# Designing a nanobody against a Citricoccus SIP domain

The target is a SIP domain-containing protein from Citricoccus, possibly just one domain of it: MSGASHFLFVGDHRDVELIARILATLPDTSYGQVFIEVPSDQCIVPIAAPQGMTVHWLLNSPQDAPAAPGDRALQALNAWAVEWMADHLTGHDLPYLMWVGCHGNLGVSERCRDLSAVNGELHLHHPHFH

The starting binder is a 122-residue nanobody: QVQLVESGGGSVQPGGSLRLSCVVSGYTSRVSAVGWFRQVPGKGLEWVSGIIRIFGVSYYADSVKGRFTISQDNAKNTVYLQMNSLKPEDTAMYYCAAELWYDPDVDEYTYWGKGTQVTVSS

Co-folded model of the target and the binder:
């Protein structure tokens, strides 16, 4: 934990308050990305974050069938993993700390399991509280 | 392995207070979060509150927000639940649970205590 410098937060609208509280605790030097899936742009709220953290809001498209909660968040998680974790190899002291909500989305849970299976040293928390 | 032992349950009148303790032992460095759950006879398990240890962030179910406070003492590996303004509907068996950093090589990343009874009645 003490070595983490690159943070990933993934959530849906139910996770917004908790993510915001966590971001408020991070050191000013924190770097990373936040992806929050919401059902409409009315759910977007201001979130304070360290200057190096970028917040991305993921909207369900009216032109898609209503996506299952967390499916756009899963797409973002997958894209992020390709960008930053392409070498999912035997690294120790990885700089990543990952918090992935979206409670109840089986695809998200399977992806978290798969990422951890590739590198058991990955600091990934996928809570089952809620 | 992680072990959790709850204490502090008991009987109080409505409006009273209790403080529950959860002592966490074993591989505590792998514990990422601790939560409190409760179960009323004949009902399912209800999440009450949680704390994410590395961030020190606490969060609560709406039914207890403003009345309950979760906190931790890392030197003692103990998590507390201060329960104020207790109501008869808070009567339940209270369990603490620990979640470990995700580890697919084990079947179990959530560990549970045996529970402590809280009874609120006049």
């Amino acid at each position: 934990m003490s070595g983490a410098s690159h943070f990933l937060f993934v959530g849906d609208h139910r996770d917004v308050e908790l993510i915001a509280r966590i971001l408020a605790t991070l050191p000013d030097t924190s770097y990373g990305q936040v992806f929050i899936e919401v059902p409409s742009d009315q759910c977007i709220v201001p979130i304070a974050a360290p200057q190096g953290m970028t917040v991305h809001w993921l909207l369900n498209s009216p032109q898609d069938a209503p996506a299952a909660p967390g499916d756009r968040a899963l797409q973002a998680l997958n894209a992020w993993a390709v960008e930053w974790m392409a070498d999912h190899l035997t690294g120790h002291d990885l700089p990543y700390l990952m918090w992935v909500g979206c409670h109840g989305n089986l695809g998200v849970s399977e992806r978290c399991r798969d990422l951890s299976a590739v590198n058991g040293e990955l600091h990934l928390h996928h809570p089952h509280f809620h | 392995q992680v072990q959790l032992v709850e204490s502090g349950g008991g009987s109080v009148q409505p409006g009273g207070s209790l403080r529950l303790s959860c002592v966490v032992s074993g591989y505590t460095s792998r514990v990422s979060a601790v939560g409190w759950f409760r179960q009323v006879p004949g009902k399912g398990l209800e999440w009450v509150s949680g704390i994410i240890r590395i961030f020190g962030v606490s969060y609560y179910a709406d039914s207890v927000k403003g009345r309950f406070t979760i906190s931790q003492d890392n030197a003692k590996n103990t998590v507390y639940l201060q329960m104020n303004s207790l109501k008869p509907e808070d009567t339940a068996m209270y369990y603490c649970a620990a979640e470990l950093w995700y580890d697919p090589d084990v079947d179990e990343y959530t560990y549970w205590g045996k529970g402590t009874q809280v009874t609120v009645s006049s």

Residues are numbered sequentially along each chain, not by an antibody scheme. All structures and binding effects described here come from computation rather than measurement.

At the start, the nanobody's CDR2 loop lies against a greasy target patch that includes Leu18 and Ile22 from a helix and Phe9, Leu97 and Trp99 from strands. CDR3 follows the target's histidine-rich tail, His123 to His130, and reaches a helix bearing Arg113, Ser116 and Ala117. CDR1 and the framework also touch the tail.

## Trial 1: I54Y

It seems that I54Y favors binding in the model, and this becomes the best design so far. In CDR2, Ile54 rests on target Met1 and Leu97. Tyrosine keeps both and extends to target His125, packing against it and forming a hydrogen bond. The longer aromatic side chain probably suits this border between greasy and polar surface.

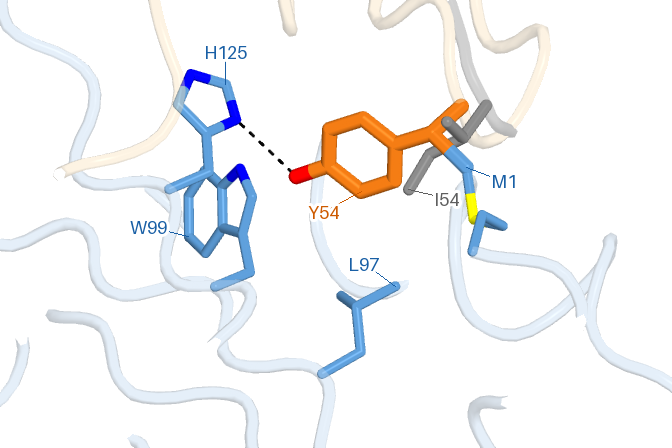
I54Y near target Met1, Leu97, Trp99 and His125, with the old side chain gray, the new one orange and target residues blue. Here and below, any dashes link polar atoms that lie close in one sampled model; the text counts only contacts that most of the models share.

## Trial 2: F55R and D107E

With F55R and D107E, binding is expected to fall far below the best design so far. Phe55 in CDR2 nestles among target Phe7, Phe9, Ile22, Leu26 and Leu97. The binder now adopts a different pose, with Arg55 forming a salt bridge to target Asp28 and hydrogen bonds to the backbone of Ala24 and Leu26. In CDR3, Glu107 loses aspartate's faint touch on target Arg113. Putting a charge where a hydrophobic ring belongs is the likelier problem, so far untested alone.

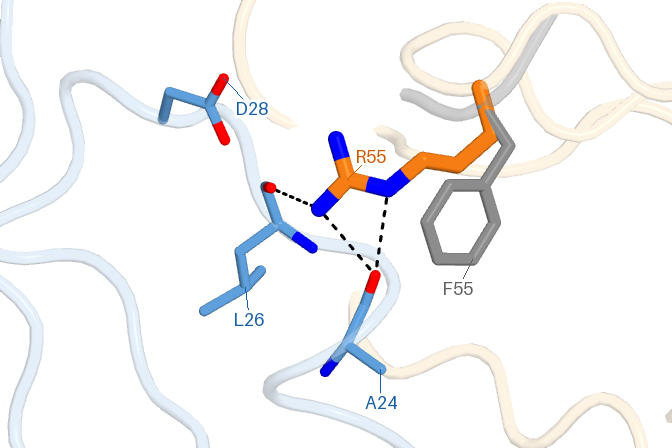
F55R with target Ala24, Leu26 and Asp28, the old binder overlaid on the new pose.

## Trial 3: Y102F

Here Y102F lowers predicted binding, so Tyr102 stays. In CDR3, either ring packs on target Cys112, Arg113, Leu124 and His126, and the backbone hydrogen bond to Leu124 survives. Phenylalanine adds contact with target Ser116 but lacks the hydroxyl that bonds to His128. This fairly polar surface may prefer a ring with a polar tip.

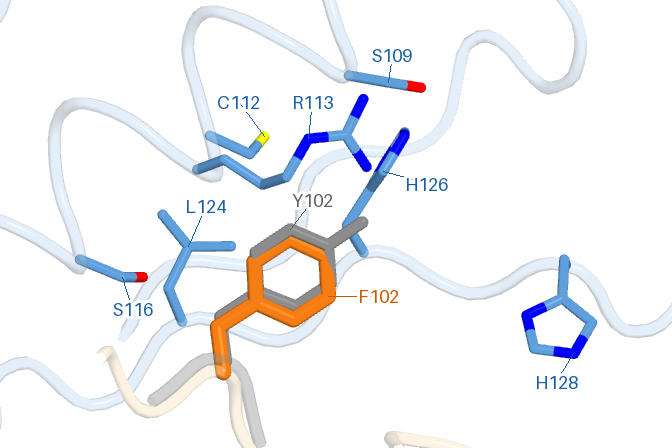
Y102F among target Ser109, Cys112, Arg113, Ser116, Leu124, His126 and His128.

## Trial 4: S32A and W101Y

After S32A and W101Y, the binder is predicted to hold on more tightly than the best design so far, and both substitutions carry forward. In CDR1, Ala32 still packs on target His125 but gives up serine's hydrogen bond. In CDR3, Tyr101 keeps tryptophan's contacts with target Leu97 and His123 through His125, and adds Met1.

Nearby, binder Arg30 gains a hydrogen bond to the backbone of target Leu122, while binder Tyr54 leaves His125 and picks up Phe7. Smaller side chains may let the loops settle differently, though neither substitution can be credited separately.

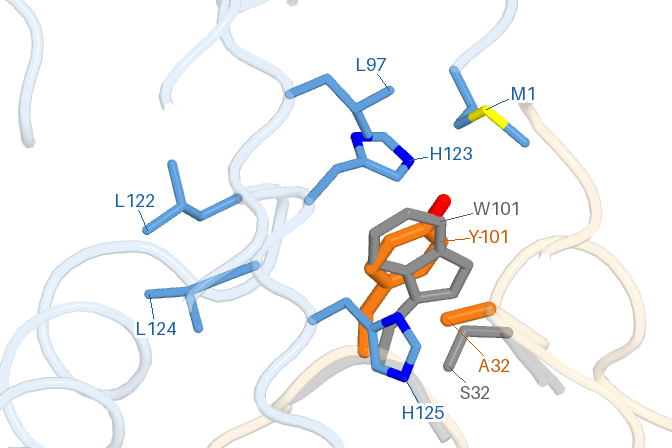
W101Y and S32A beside target Met1, Leu97, Leu122, His123, Leu124 and His125.

## Trial 5: A32H, A97E and P104I

For A32H, A97E and P104I together, the prediction is much weaker binding, and none is kept. Binder His32 adds a hydrogen bond to target His125, but binder Glu99 loses its own. Glu97 replaces alanine against target Phe129, putting a charge beside a nonpolar ring. In CDR3, Ile104 retains target Ala117 and trades proline's packing on Ser116 and Gly120 for a backbone hydrogen bond to Ser116. Crowding, the charge or a looser loop could each contribute.

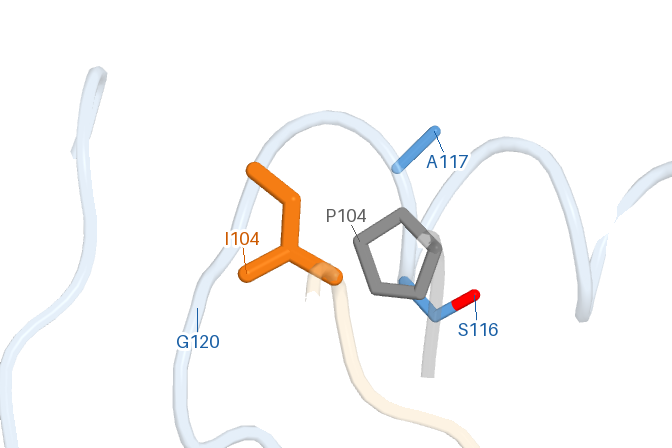
P104I next to target Ser116, Ala117 and Gly120.

## Trial 6: A33G

A33G appears inconsequential for predicted binding and is not adopted. Ala33 in CDR1 only grazes target His125 and Phe129, and glycine still brushes His125. The missing methyl group was probably contributing little.

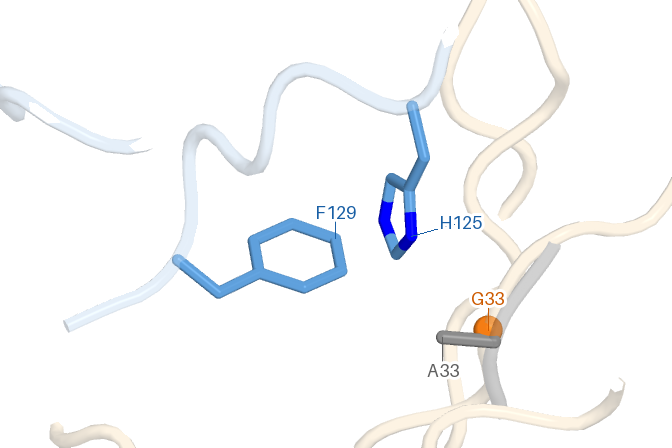
A33G near target His125 and Phe129.

## Trial 7: T110Y

With T110Y, binding is expected to stay level with the best design so far, which remains unchanged. Thr110 in CDR3 lies against target Phe129. Tyrosine keeps that contact and adds packing and a hydrogen bond with target His128. The contacts don't explain why this brings no clear gain.

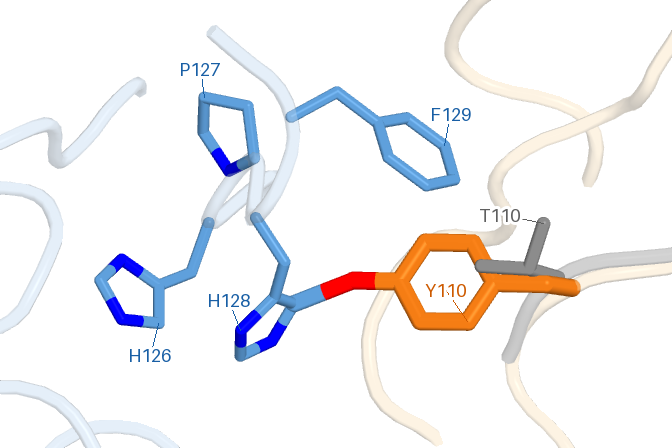
T110Y alongside target His126, Pro127, His128 and Phe129.

## Trial 8: A33G and Y109D

Here A33G and Y109D keep predicted binding steady, and the pair is left behind. Gly33 again just brushes target His125. In CDR3, Tyr109 has no stable target contact, and aspartate only skims target His128, so this position seems peripheral. Binder Tyr102 also loses its bond to His128 while other contacts form, suggesting that this bond alone may not explain the Y102F result.

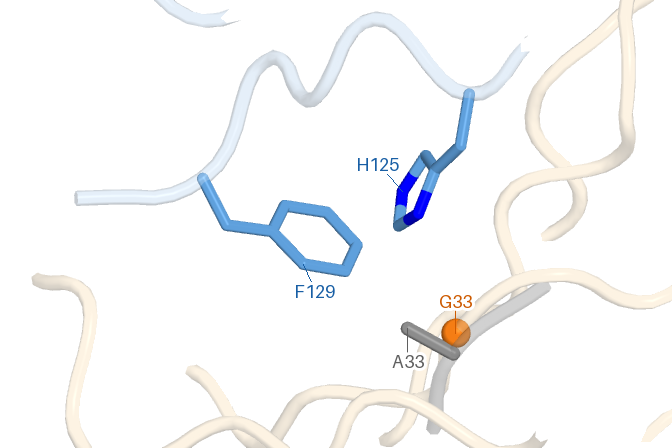
A33G beside target His125 and Phe129.

## Trial 9: A32Q, Y54F and V106D

After A32Q, Y54F and V106D, the modelled grip is far looser than in the best design so far, and all are discarded. Binder Tyr54 packs on target Met1, Phe7 and Leu97 and hydrogen-bonds to the backbone of Ala4, whereas phenylalanine retains only Leu97. Gln32 touches target His125 as alanine does, and binder position 106 makes no lasting contact either way. The missing hydroxyl and the extra bulk at 32 are both plausible causes.

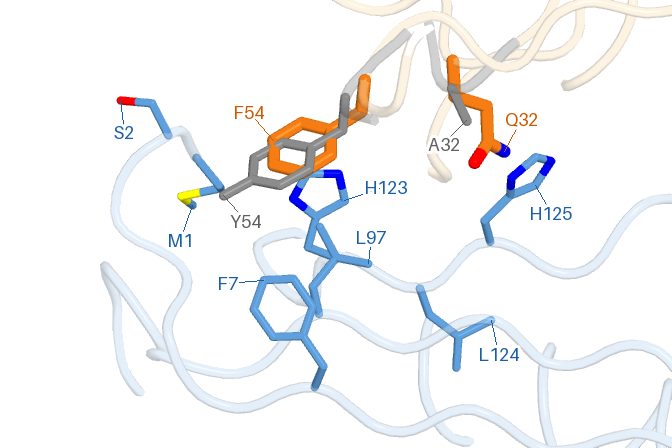
Y54F and A32Q with target Met1, Ser2, Phe7, Leu97, His123, Leu124 and His125.

## Trial 10: A32S, Y101E and Y102E

The forecast for A32S, Y101E and Y102E is a large drop in binding, so the best design so far stands. Binder Ser32 regains its hydrogen bond to target His125. Glu101 bonds to target His123 but abandons tyrosine's packing on Met1, Leu97, Leu124 and His125. Glu102 keeps the backbone bond to target Leu124 while losing Arg113 and His128. Neighboring negative charges are probably poor replacements for broad aromatic faces.

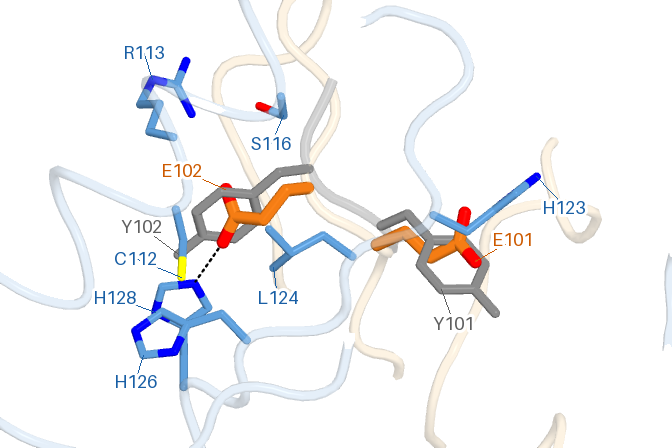
Y102E and Y101E among target Cys112, Arg113, Ser116, His123, Leu124, His126 and His128.

## Trial 11: F55L and P104K

F55L with P104K looks strongly unfavorable to predicted binding, and neither is retained. Binder Leu55 reaches target Phe7 and Ile22 but loses phenylalanine's contacts with Phe9, Leu26 and Leu97. Lys104, like isoleucine earlier, keeps target Ala117 and bonds through its backbone to Ser116, giving up proline's wider packing. Being hydrophobic may not be enough at 55, although losing the proline could also matter.

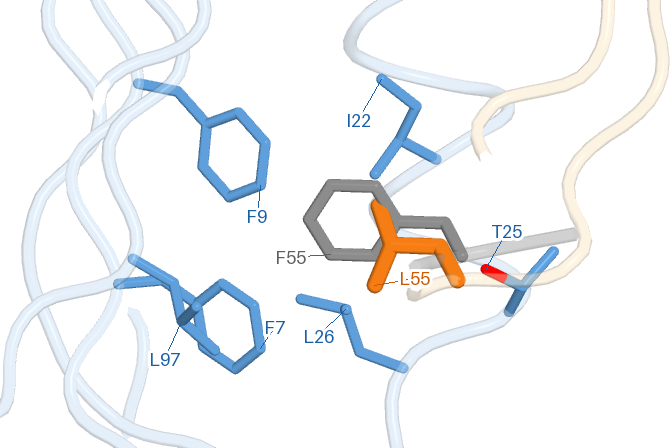
F55L among target Phe7, Phe9, Ile22, Thr25, Leu26 and Leu97.

## Trial 12: A33G, S58G and T110Y

Once A33G, S58G and T110Y are combined, binding is expected to rise, making this the best design so far. Binder Gly33 stays faintly in touch with target His125, and Tyr110 covers target His128 as well as Phe129. In CDR2, Gly58 keeps serine's backbone hydrogen bond to target Arg21. Elsewhere, binder Arg30 bonds to target His123, Trp47 meets Phe129 and Ile52 meets Trp99, while binder Tyr102 releases His128.

A33G and T110Y each made little predicted difference alone. Glycine's flexibility at 58 may help, or the gain may need the combination.

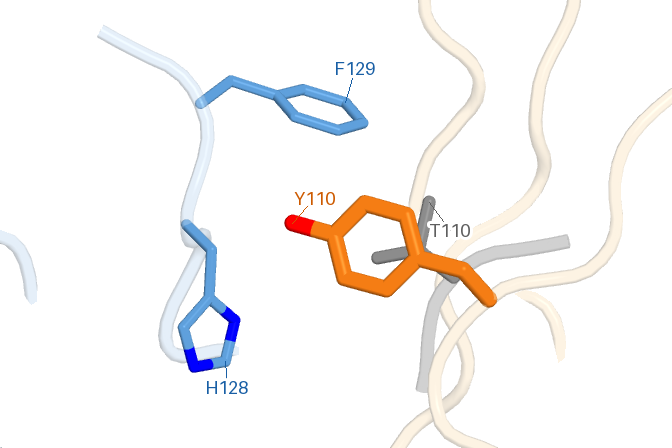
T110Y against target His128 and Phe129.

## Trial 13: I52P

Here I52P sharply lowers predicted binding and is dropped. Ile52 in CDR2 touches target Leu18, Ile22, Trp99 and His125, linking the greasy patch to the tail. With proline, the binder cannot be placed reliably, so its contacts are uncertain. Proline lacks a backbone NH and restricts the chain's shape, so it may distort CDR2 as well as remove packing.

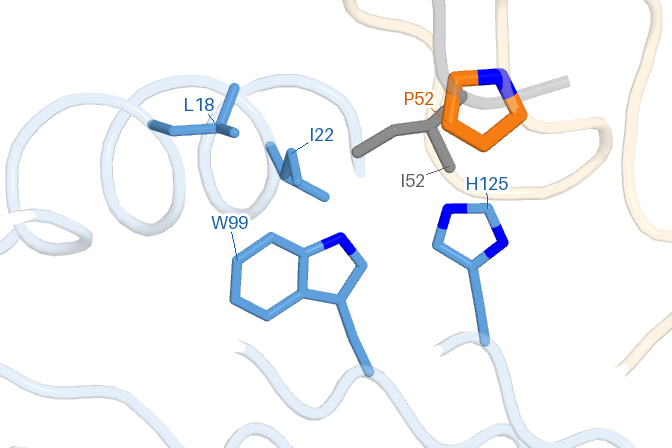
I52P with target Leu18, Ile22, Trp99 and His125.

## Trial 14: V57L, Y101W and Y110W

After V57L, Y101W and Y110W, the binder is expected to hold on much more loosely than the best design so far, which stays. Each larger side chain touches the same target residues as before: Leu57 meets Arg21 and Ile22, Trp101 meets Leu97 and His123 through His125, and Trp110 meets His128 and Phe129. However, binder Arg30 loses its bonds to target Leu122 and His123, and binder Ile52 leaves Trp99. The added bulk may disturb its neighbors, though no single culprit is isolated.

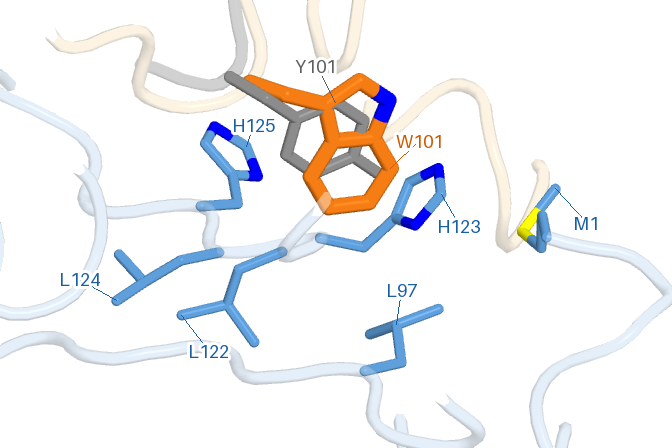
Y101W beside target Met1, Leu97, Leu122, His123, Leu124 and His125.

## Trial 15: R30M, G58S and Y59F

The call for R30M, G58S and Y59F is weaker predicted binding, so none carries forward. Binder Met30 cannot reproduce arginine's hydrogen bonds to target Leu122 and His123, and only grazes His123. Ser58 keeps the backbone bond to target Arg21. In CDR2, Phe59 exchanges tyrosine's packing on target Leu18 for glancing contacts with Leu18, Arg21 and His130. The lost bonds and lighter packing could both contribute, as could giving up glycine.

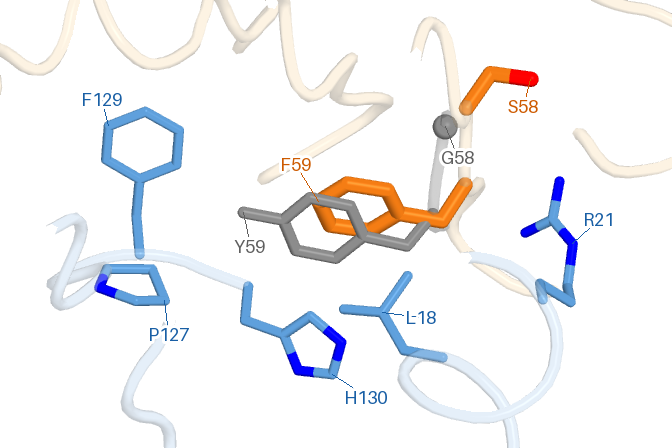
Y59F and G58S near target Leu18, Arg21, Pro127, Phe129 and His130.

## Trial 16: F55Q and Y109D

It seems that F55Q with Y109D is highly unfavorable to modelled binding, and the pair is set aside. Binder Gln55 only brushes target Phe7, Leu26 and Leu97, losing Phe9 and Ile22 entirely. Asp109 turns tyrosine's packing on target Arg113 into a salt bridge and also meets His128. Since Y109D was tolerated in an earlier background, the polar side chain in the greasy patch is the likelier cause.

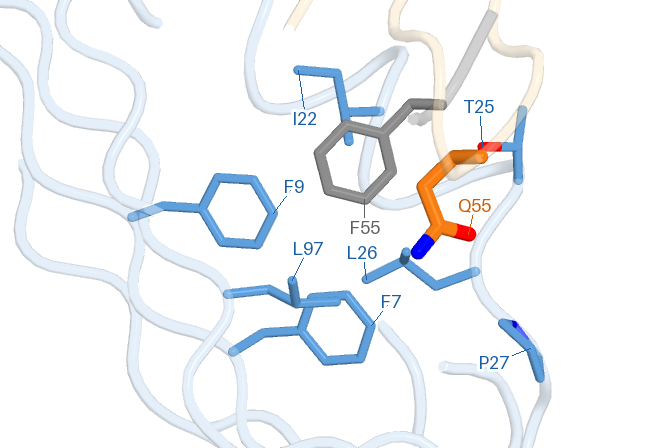
F55Q among target Phe7, Phe9, Ile22, Thr25, Leu26, Pro27 and Leu97.

## The resulting design

The overall best comes from trial 12 and carries S32A, A33G, I54Y, S58G, W101Y and T110Y. Its modelled interface is confident, and it is predicted to bind far better than the starting nanobody.

Its sequence is: QVQLVESGGGSVQPGGSLRLSCVVSGYTSRVAGVGWFRQVPGKGLEWVSGIIRYFGVGYYADSVKGRFTISQDNAKNTVYLQMNSLKPEDTAMYYCAAELYYDPDVDEYYYWGKGTQVTVSS

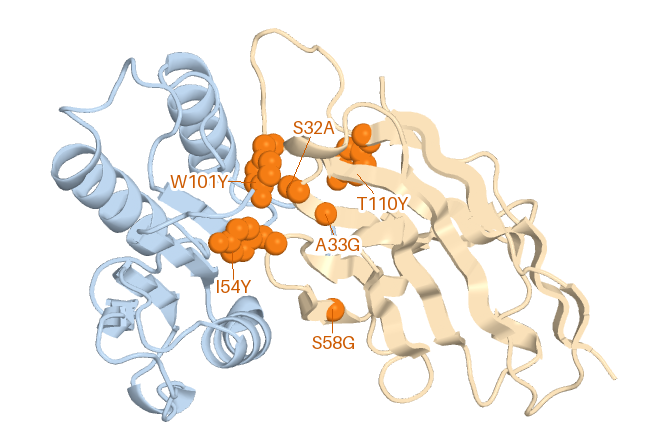
The whole final complex, with the target pale blue, the binder pale orange and side chains that differ from the start as orange spheres.

## What this target wants from a binder

The predictions favor a hydrophobic CDR2: Ile52 against target Leu18, Ile22 and Trp99, Tyr54 over Met1, Phe7 and Leu97, and Phe55 filling the patch around Phe9 and Leu26. Every design that replaces Phe55 fares far worse, though always alongside another substitution.

Along the target's tail and neighboring helix, they favor rings with polar tips at binder positions 101 and 102, with Arg30 and Glu99 supplying hydrogen bonds. Small residues at binder positions 32, 33 and 58, proline at 104 and tyrosine at 110 complete the preferred combination, though their individual value is less certain.

The clearest things to avoid are proline at binder position 52 and phenylalanine at 102. Results from combined substitutions also argue against smaller or polar residues at 55, paired glutamates at 101 and 102, and extra bulk at 32 or across 57, 101 and 110. In these models, a new hydrogen bond or salt bridge does not make up for lost aromatic packing.